Nanobody design against epoxyqueuosine reductase

The target is epoxyqueuosine reductase, or possibly one domain of it: MLRTMTAEQIKGRVRELGADLCQIASVARFADAPAGFHPTDIIKDCQSVIVVAVQFPVSTLSSSSPAAYTFVRNKLADKIDSITVQVAAELEKLGGCAVPVPSADPYDYWDDDRRHGQGILSLKHAAVRAGLGKIGKNTLLVNAQFGNMLWLGAIIADQDLEPDTLADYQTCRPNCRICLEACPAKALDGVTIEQYKCRSTSAKYTAGGGGVYACNLCRKVCPLRSGIKDYS

The starting nanobody, numbered sequentially along its chain: QVQLQESGGGSVQAGGSLRLSCVASGSTYHFLVMDWYRQAPGKQRELVAGIMYGGDTRYGDFVKGRFTISRDNAKNTVYLQMDSLKPEDTAVYYCAAARPGRDFFGGKYWGHGTQVTVSS

Every structure here is modelled, and every statement about binding is a prediction from those models rather than a measurement.

Trial 1 makes the substitutions Asp56→Ser, Arg58→Lys and Arg102→Gly in the starting design, our initial template. The variant is thought to be less able to bind, and is dropped. In the template, Asp56 and Arg58 in CDR2 hydrogen-bond to the target backbone at Tyr205 and Gly209, while Arg102 in CDR3 forms salt bridges with the target's Asp78 and Asp81. The variant has no reliable pose, but glycine cannot supply that charge pairing, which may contribute.

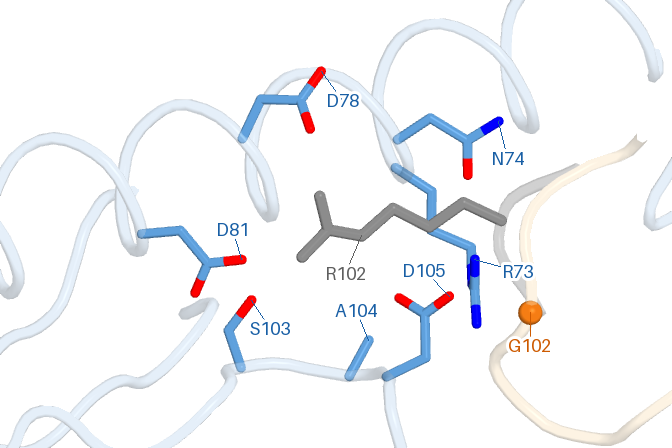
Arg102→Gly on the template's pose near target Asp78 and Asp81, with the old side chain gray, the new residue orange and target residues blue. Here and below, any dashes link polar atoms that lie close in one sampled model; the text follows the consensus of the predictions, so the two can differ.

Trial 2 makes Phe105→Tyr in CDR3. Interaction with the target is predicted to be favoured, and the variant becomes the template. Phe105 lies against the target's Tyr205, Gly210 and Gly211, whereas the tyrosine rests on Asn74, a polar neighbour that may suit its hydroxyl-bearing ring. The binder's Pro100 also gains contact with target Tyr107, so some benefit may come from the loop resettling.

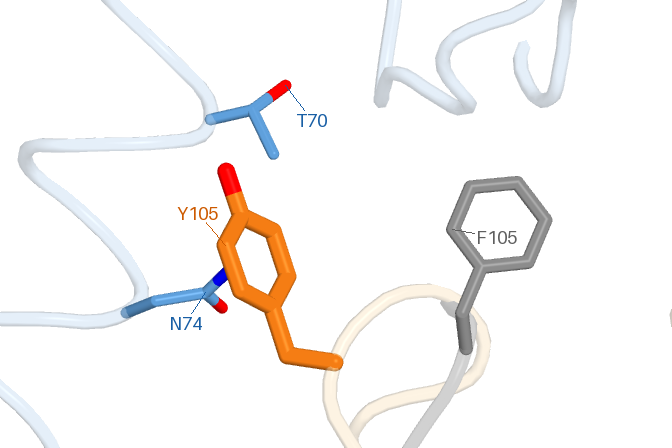
Phe105→Tyr near target Thr70 and Asn74, with the old binder laid onto the new pose.

Trial 3 makes Met52→Phe in CDR2. This probably impairs binding severely, and the template stays. Met52 lies along the target strand at Ala203, Lys204 and Tyr205. The variant cannot be placed with confidence; a flexible methionine may follow this surface better than a rigid ring.

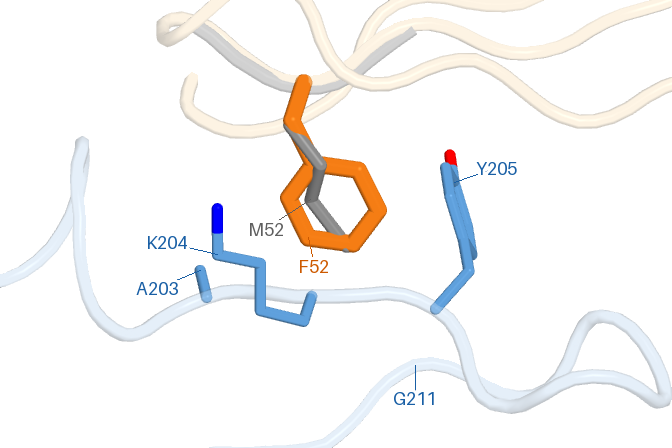
Met52→Phe on the template's pose, beside target Ala203, Lys204 and Tyr205.

Trial 4 combines Asp35→Trp, Met52→Gln and Thr57→Leu. The variant is expected to be much less able to bind, and is set aside. Asp35 and Thr57 only graze the target's Tyr205, while glutamine puts a polar amide in place of methionine's hydrophobic contact. With no dependable pose, neither that nor tryptophan's bulk can be singled out.

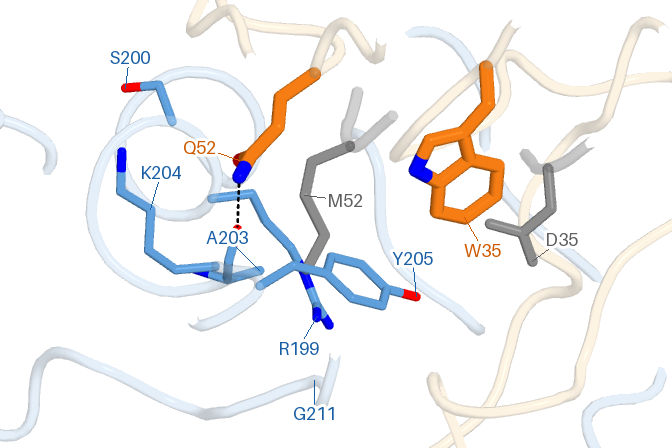
Met52→Gln and Asp35→Trp near target Ala203, Lys204 and Tyr205.

Trial 5 combines Tyr29→Ile, Thr57→His and Phe104→Tyr. Interaction is predicted to be disfavoured, so the template is unchanged. The binder adopts a different pose, in which position 29 loses the target's Trp110 and position 104 loses Gly211, Val212 and Tyr213. His57, like threonine, only brushes Tyr205. The lost aromatic packing is a plausible cost.

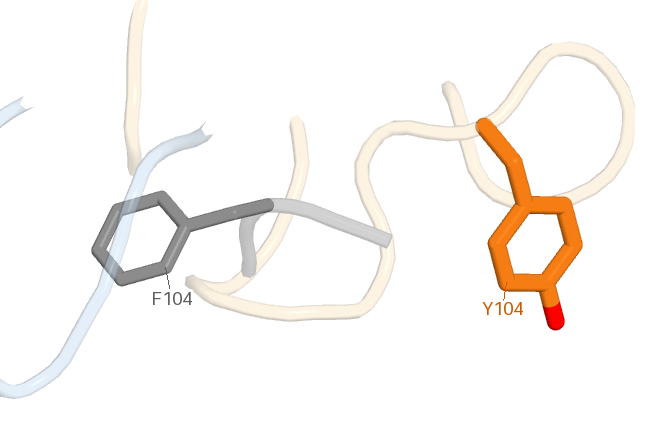
Phe104→Tyr with the old binder laid onto the new pose, where no target residue is near enough to draw.

Trial 6 combines Val33→Leu, Tyr53→Trp and Arg58→Lys. Together they probably improve binding, and all are carried forward. Tyr53 touches the target's Tyr196; Trp53 extends across Arg199 and Ser200 as well, and hydrogen-bonds to the Tyr196 backbone. Leu33 remains marginal, and Lys58 preserves arginine's bond to the target's Gly209 backbone. The indole's broad face and NH donor make it the likeliest contributor, although it is not tested alone and the binder's Thr28 and His30 also gain contacts.

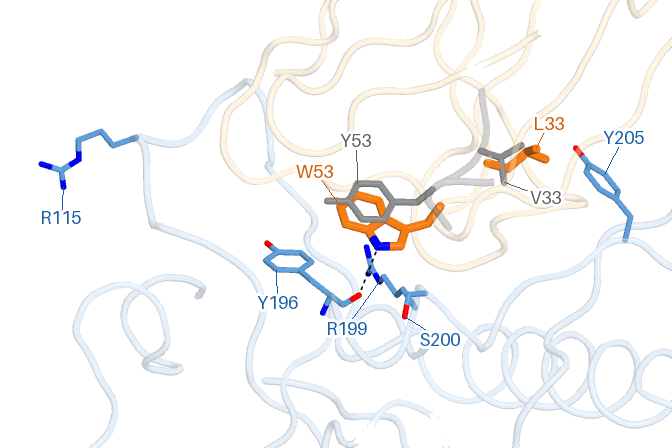
Tyr53→Trp and Val33→Leu with target Tyr196, Arg199, Ser200 and Tyr205.

Trial 7 combines Trp53→Tyr, Pro100→Leu and Gly101→Ser. The variant is thought to be far less able to bind, and is discarded. It removes the indole and alters a CDR3 segment where Pro100 meets target Tyr107 and the Gly101 backbone bonds to target Arg73. No trustworthy pose emerges. Proline restricts a backbone and glycine permits unusual turns, so the loop's shape may suffer.

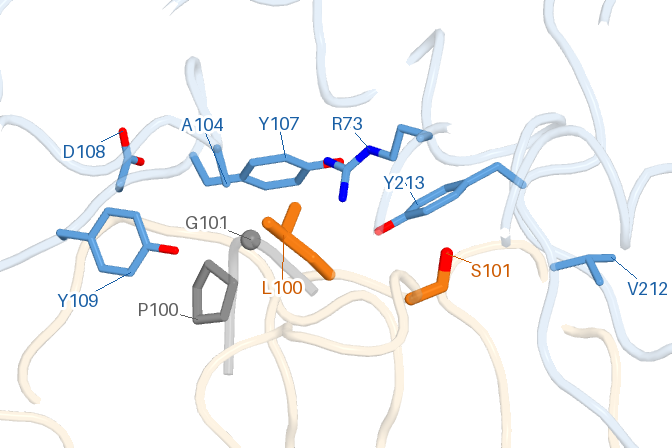
Gly101→Ser and Pro100→Leu on the template's pose, near target Arg73 and Tyr107.

Trial 8 combines Leu33→Ile, Gly101→Trp and Phe104→Tyr. Interaction is predicted to be strongly disfavoured, and the template stands. Leu33 contributes little contact, but Phe104 covers the target's Ala203 and Gly211 to Tyr213. The model cannot settle on a pose; a bulky replacement for glycine or a hydroxyl on that packed ring could each be responsible.

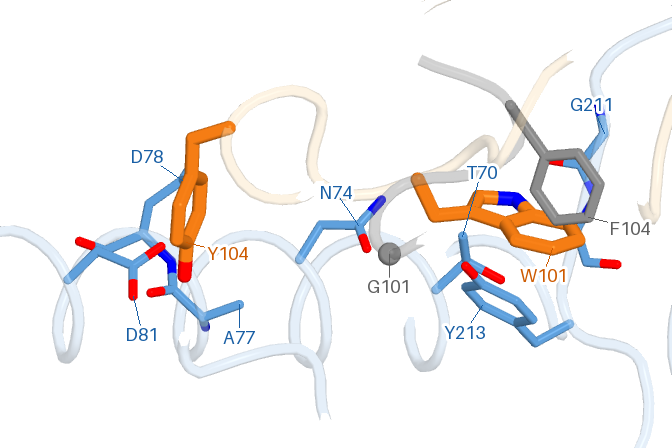
Gly101→Trp and Phe104→Tyr on the template's pose, with target Asn74, Gly211, Val212 and Tyr213.

Trial 9 combines Asp35→Met, Met52→Trp and Thr57→Tyr. These probably weaken binding greatly, and none is kept. All enlarge side chains near the target's Tyr205, where only Met52 makes substantial contact. Crowding is possible, but the variant's placement is too uncertain to show it.

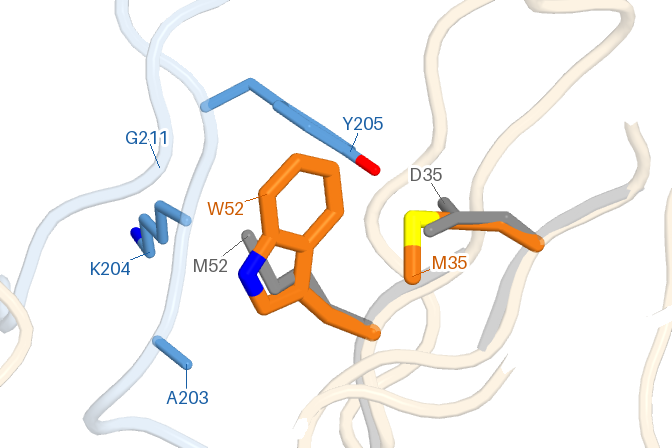
Met52→Trp and Asp35→Met on the template's pose, near target Ala203, Lys204 and Tyr205.

Trial 10 combines Phe31→Ser, Ile51→Leu and Gly54→Ala. The variant is expected to bind much less well, and is dropped. The original residues only skim the target, Phe31 at Arg199, Ile51 at Tyr205 and Gly54 at Arg199 and Ser200. No credible pose results, and the contacts do not explain the loss; these residues may support the binder's own loops.

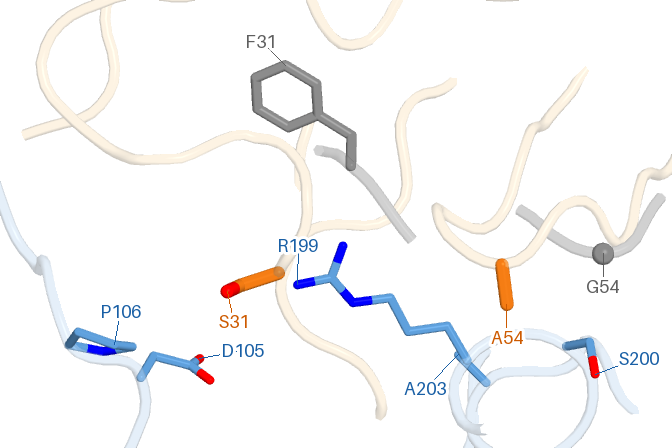
Gly54→Ala and Phe31→Ser near target Arg199 and Ser200.

Trial 11 combines Thr28→Arg, Leu33→Met and Arg99→Glu. Interaction is predicted to be favoured, and this becomes the template. Position 28 moves from the target's Trp110 to Tyr109, Met33 lies on Tyr205 and Gly211 where leucine hardly reached the target, and Glu99 lightly touches Tyr213. The pose shifts: binder Ile51 gains a backbone bond to target Tyr205, while Pro100 and Gly101 leave target Tyr107 and Arg73 for the strand around Gly211. Closer seating on the strands may explain the gain, which belongs to the whole set.

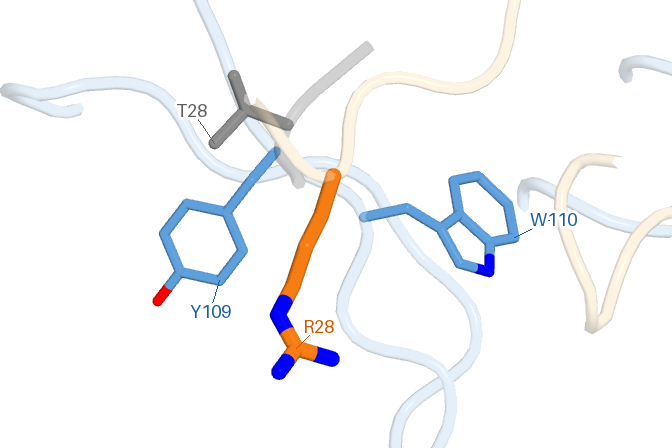
Thr28→Arg near target Tyr109 and Trp110, with the old binder laid onto the new pose.

Trial 12 makes Gly101→His. This probably impairs binding severely, and the template stays. Gly101 pairs backbone to backbone with the target's Gly211. Histidine instead hydrogen-bonds to Asp108 and Tyr213 in a shifted pose, where the binder's His30 and Trp53 lose their contacts with target Arg199. The new bonds apparently cannot repay the close fit that glycine allows.

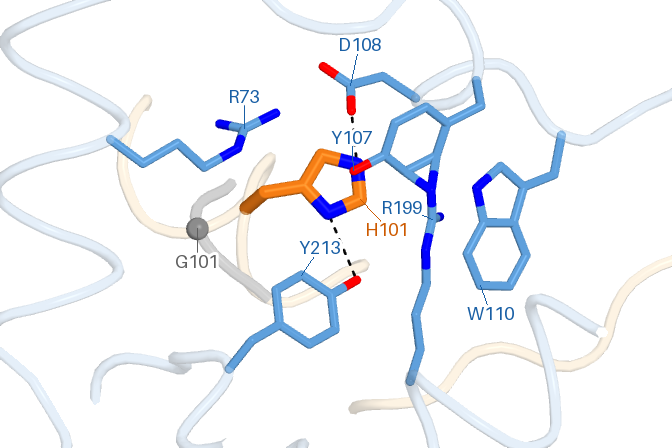
Gly101→His near target Asp108 and Tyr213, with the old binder laid onto the new pose.

Trial 13 combines Arg28→Leu, Asp56→Ile and Pro100→Met. The variant is thought to be far less able to bind, and is set aside. In the template, Arg28 rests on target Tyr109, Asp56 bonds to the Tyr205 backbone, and Pro100 sits on Gly211 to Tyr213. The new pose is unresolved, but isoleucine cannot make aspartate's side-chain bond, and methionine lacks proline's constraint.

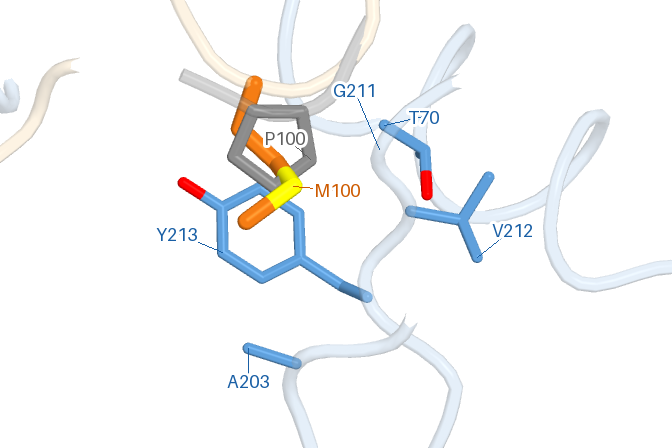
Pro100→Met near target Gly211, Val212 and Tyr213.

Trial 14 combines Gly54→Arg, Asp56→Leu and Gly101→Ala. Interaction is predicted to be heavily disfavoured, so none is retained. Arginine brings bulk and positive charge near the target's Arg199, leucine removes the acceptor for the Tyr205 backbone, and alanine adds a methyl by Gly211. Without a convincing pose, each remains a possible cause.

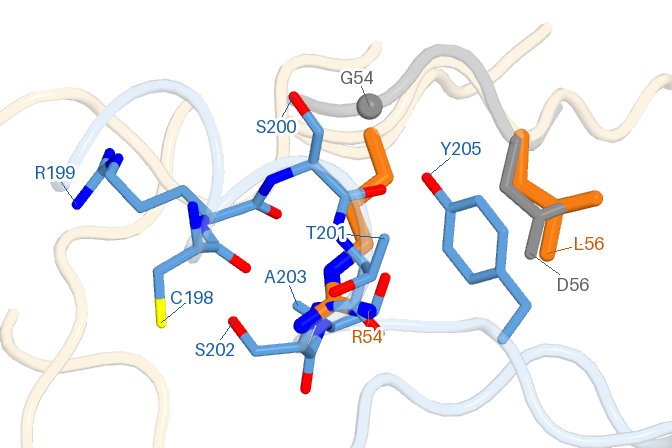
Gly54→Arg and Asp56→Leu on the template's pose, near target Arg199, Ser200 and Tyr205.

Trial 15 combines Met52→Phe, Trp53→Tyr and Asp56→Ser. These probably weaken binding greatly, and the template stands. Phe52 keeps methionine's contacts and adds target Gly211, so a ring can be accommodated here. However, Tyr53 loses the indole's contact with target Trp110, and Ser56 loses the bond to Tyr205. Those losses may matter, although Phe52 alone was already unfavourable in trial 3.

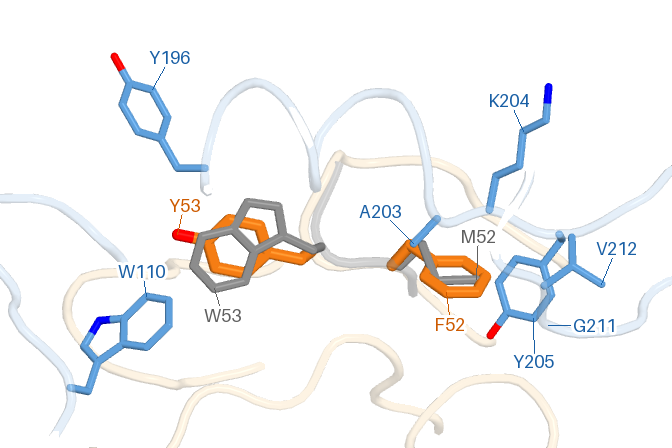
Met52→Phe and Trp53→Tyr with target Trp110, Tyr196 and Ala203 to Tyr205.

Trial 16 combines Gly54→Phe, Pro100→Val and Arg102→Asn. The variant is expected to be much less able to bind, and is discarded. Phe54 gains packing on the target's Tyr196, Arg199 and Ser200, and Val100 keeps proline's contacts. Asn102, however, gives up arginine's salt bridge to target Asp78 and its bond to the Asn74 backbone. The binder's His30 and Leu32 also lose target Arg199, and these losses plausibly outweigh the added packing.

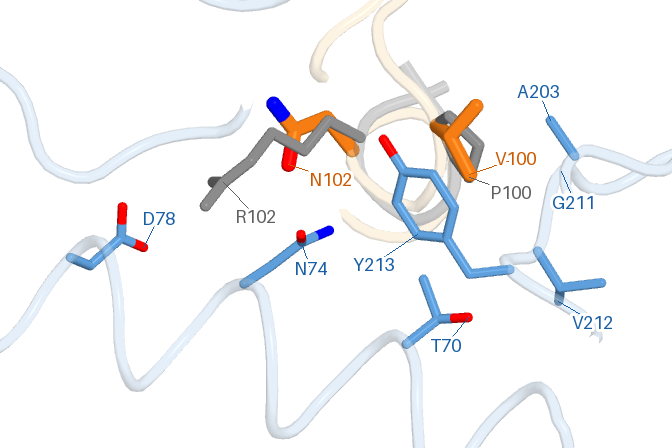
Pro100→Val and Arg102→Asn with target Asn74, Asp78 and Gly211 to Tyr213.

Trial 17 makes Pro100→Tyr. Interaction is predicted to be strongly disfavoured, and the template stays. Proline lies on the target's Gly211, Val212 and Tyr213 and bonds through its backbone to Asn74. Tyrosine instead meets Tyr107 and Arg199 in a shifted pose, and binder Leu32 loses target Arg199 and Tyr213. The compact proline seems better suited to holding CDR3 against the strand.

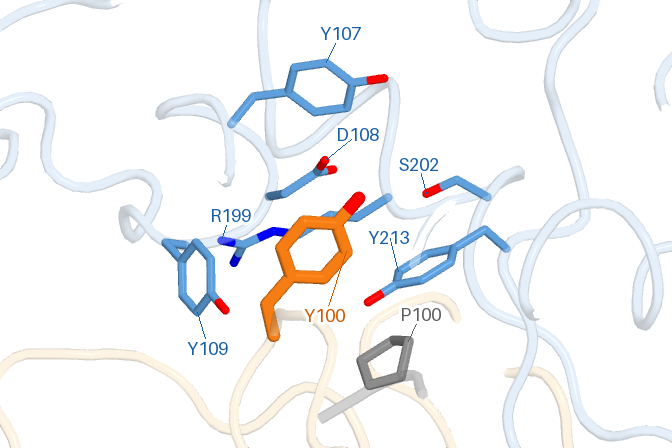
Pro100→Tyr near target Tyr107 and Arg199, with the old binder laid onto the new pose.

The best design is the template from trial 11, carrying Thr28→Arg, Val33→Met, Tyr53→Trp, Arg58→Lys, Arg99→Glu and Phe105→Tyr. It is predicted to bind far better than the start, with moderate confidence in the modelled interface. Its sequence is: QVQLQESGGGSVQAGGSLRLSCVASGSRYHFLMMDWYRQAPGKQRELVAGIMWGGDTKYGDFVKGRFTISRDNAKNTVYLQMDSLKPEDTAVYYCAAAEPGRDFYGGKYWGHGTQVTVSS

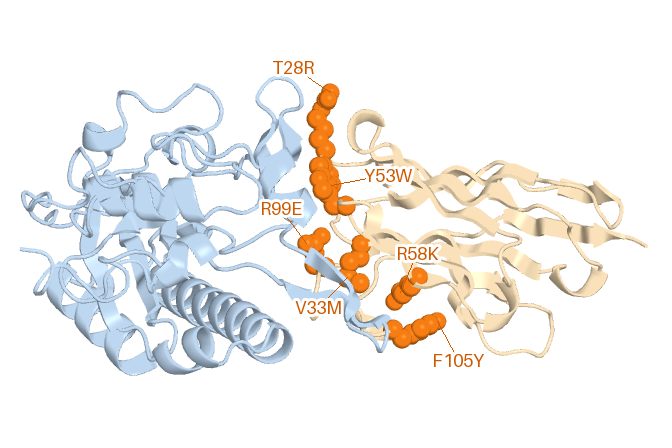
The final complex, with the target pale blue, the binder pale orange and side chains that differ from the start as orange spheres.

The predictions favour a binder that lies closely along the target's strands at Ala203 to Tyr205 and Gly209 to Tyr213. On the binder, that means flexible hydrophobic methionines at 33 and 52, an acceptor such as Asp56 for the target's Tyr205 backbone, and lysine or arginine at 58 for its Gly209 backbone. Compact Pro100 and Gly101 let CDR3 approach the target's Gly211. Around this core, the models favour Trp53 against target Trp110, Tyr196 and Arg199, His30 and Leu32 at target Arg199, and a long cationic Arg102 reaching target Asp78, along with tyrosine at binder position 105.

Single substitutions support Tyr105 and argue against Phe52, Tyr100 and His101; the other preferences rest on combinations and modelled contacts. More tentatively, the predictions favour leaving the binder's Gly54 and Phe104 alone and avoiding bulk at 35 and 57. New contacts deserve caution when they come at the expense of the target's Arg199 or the backbone bonds along its strands.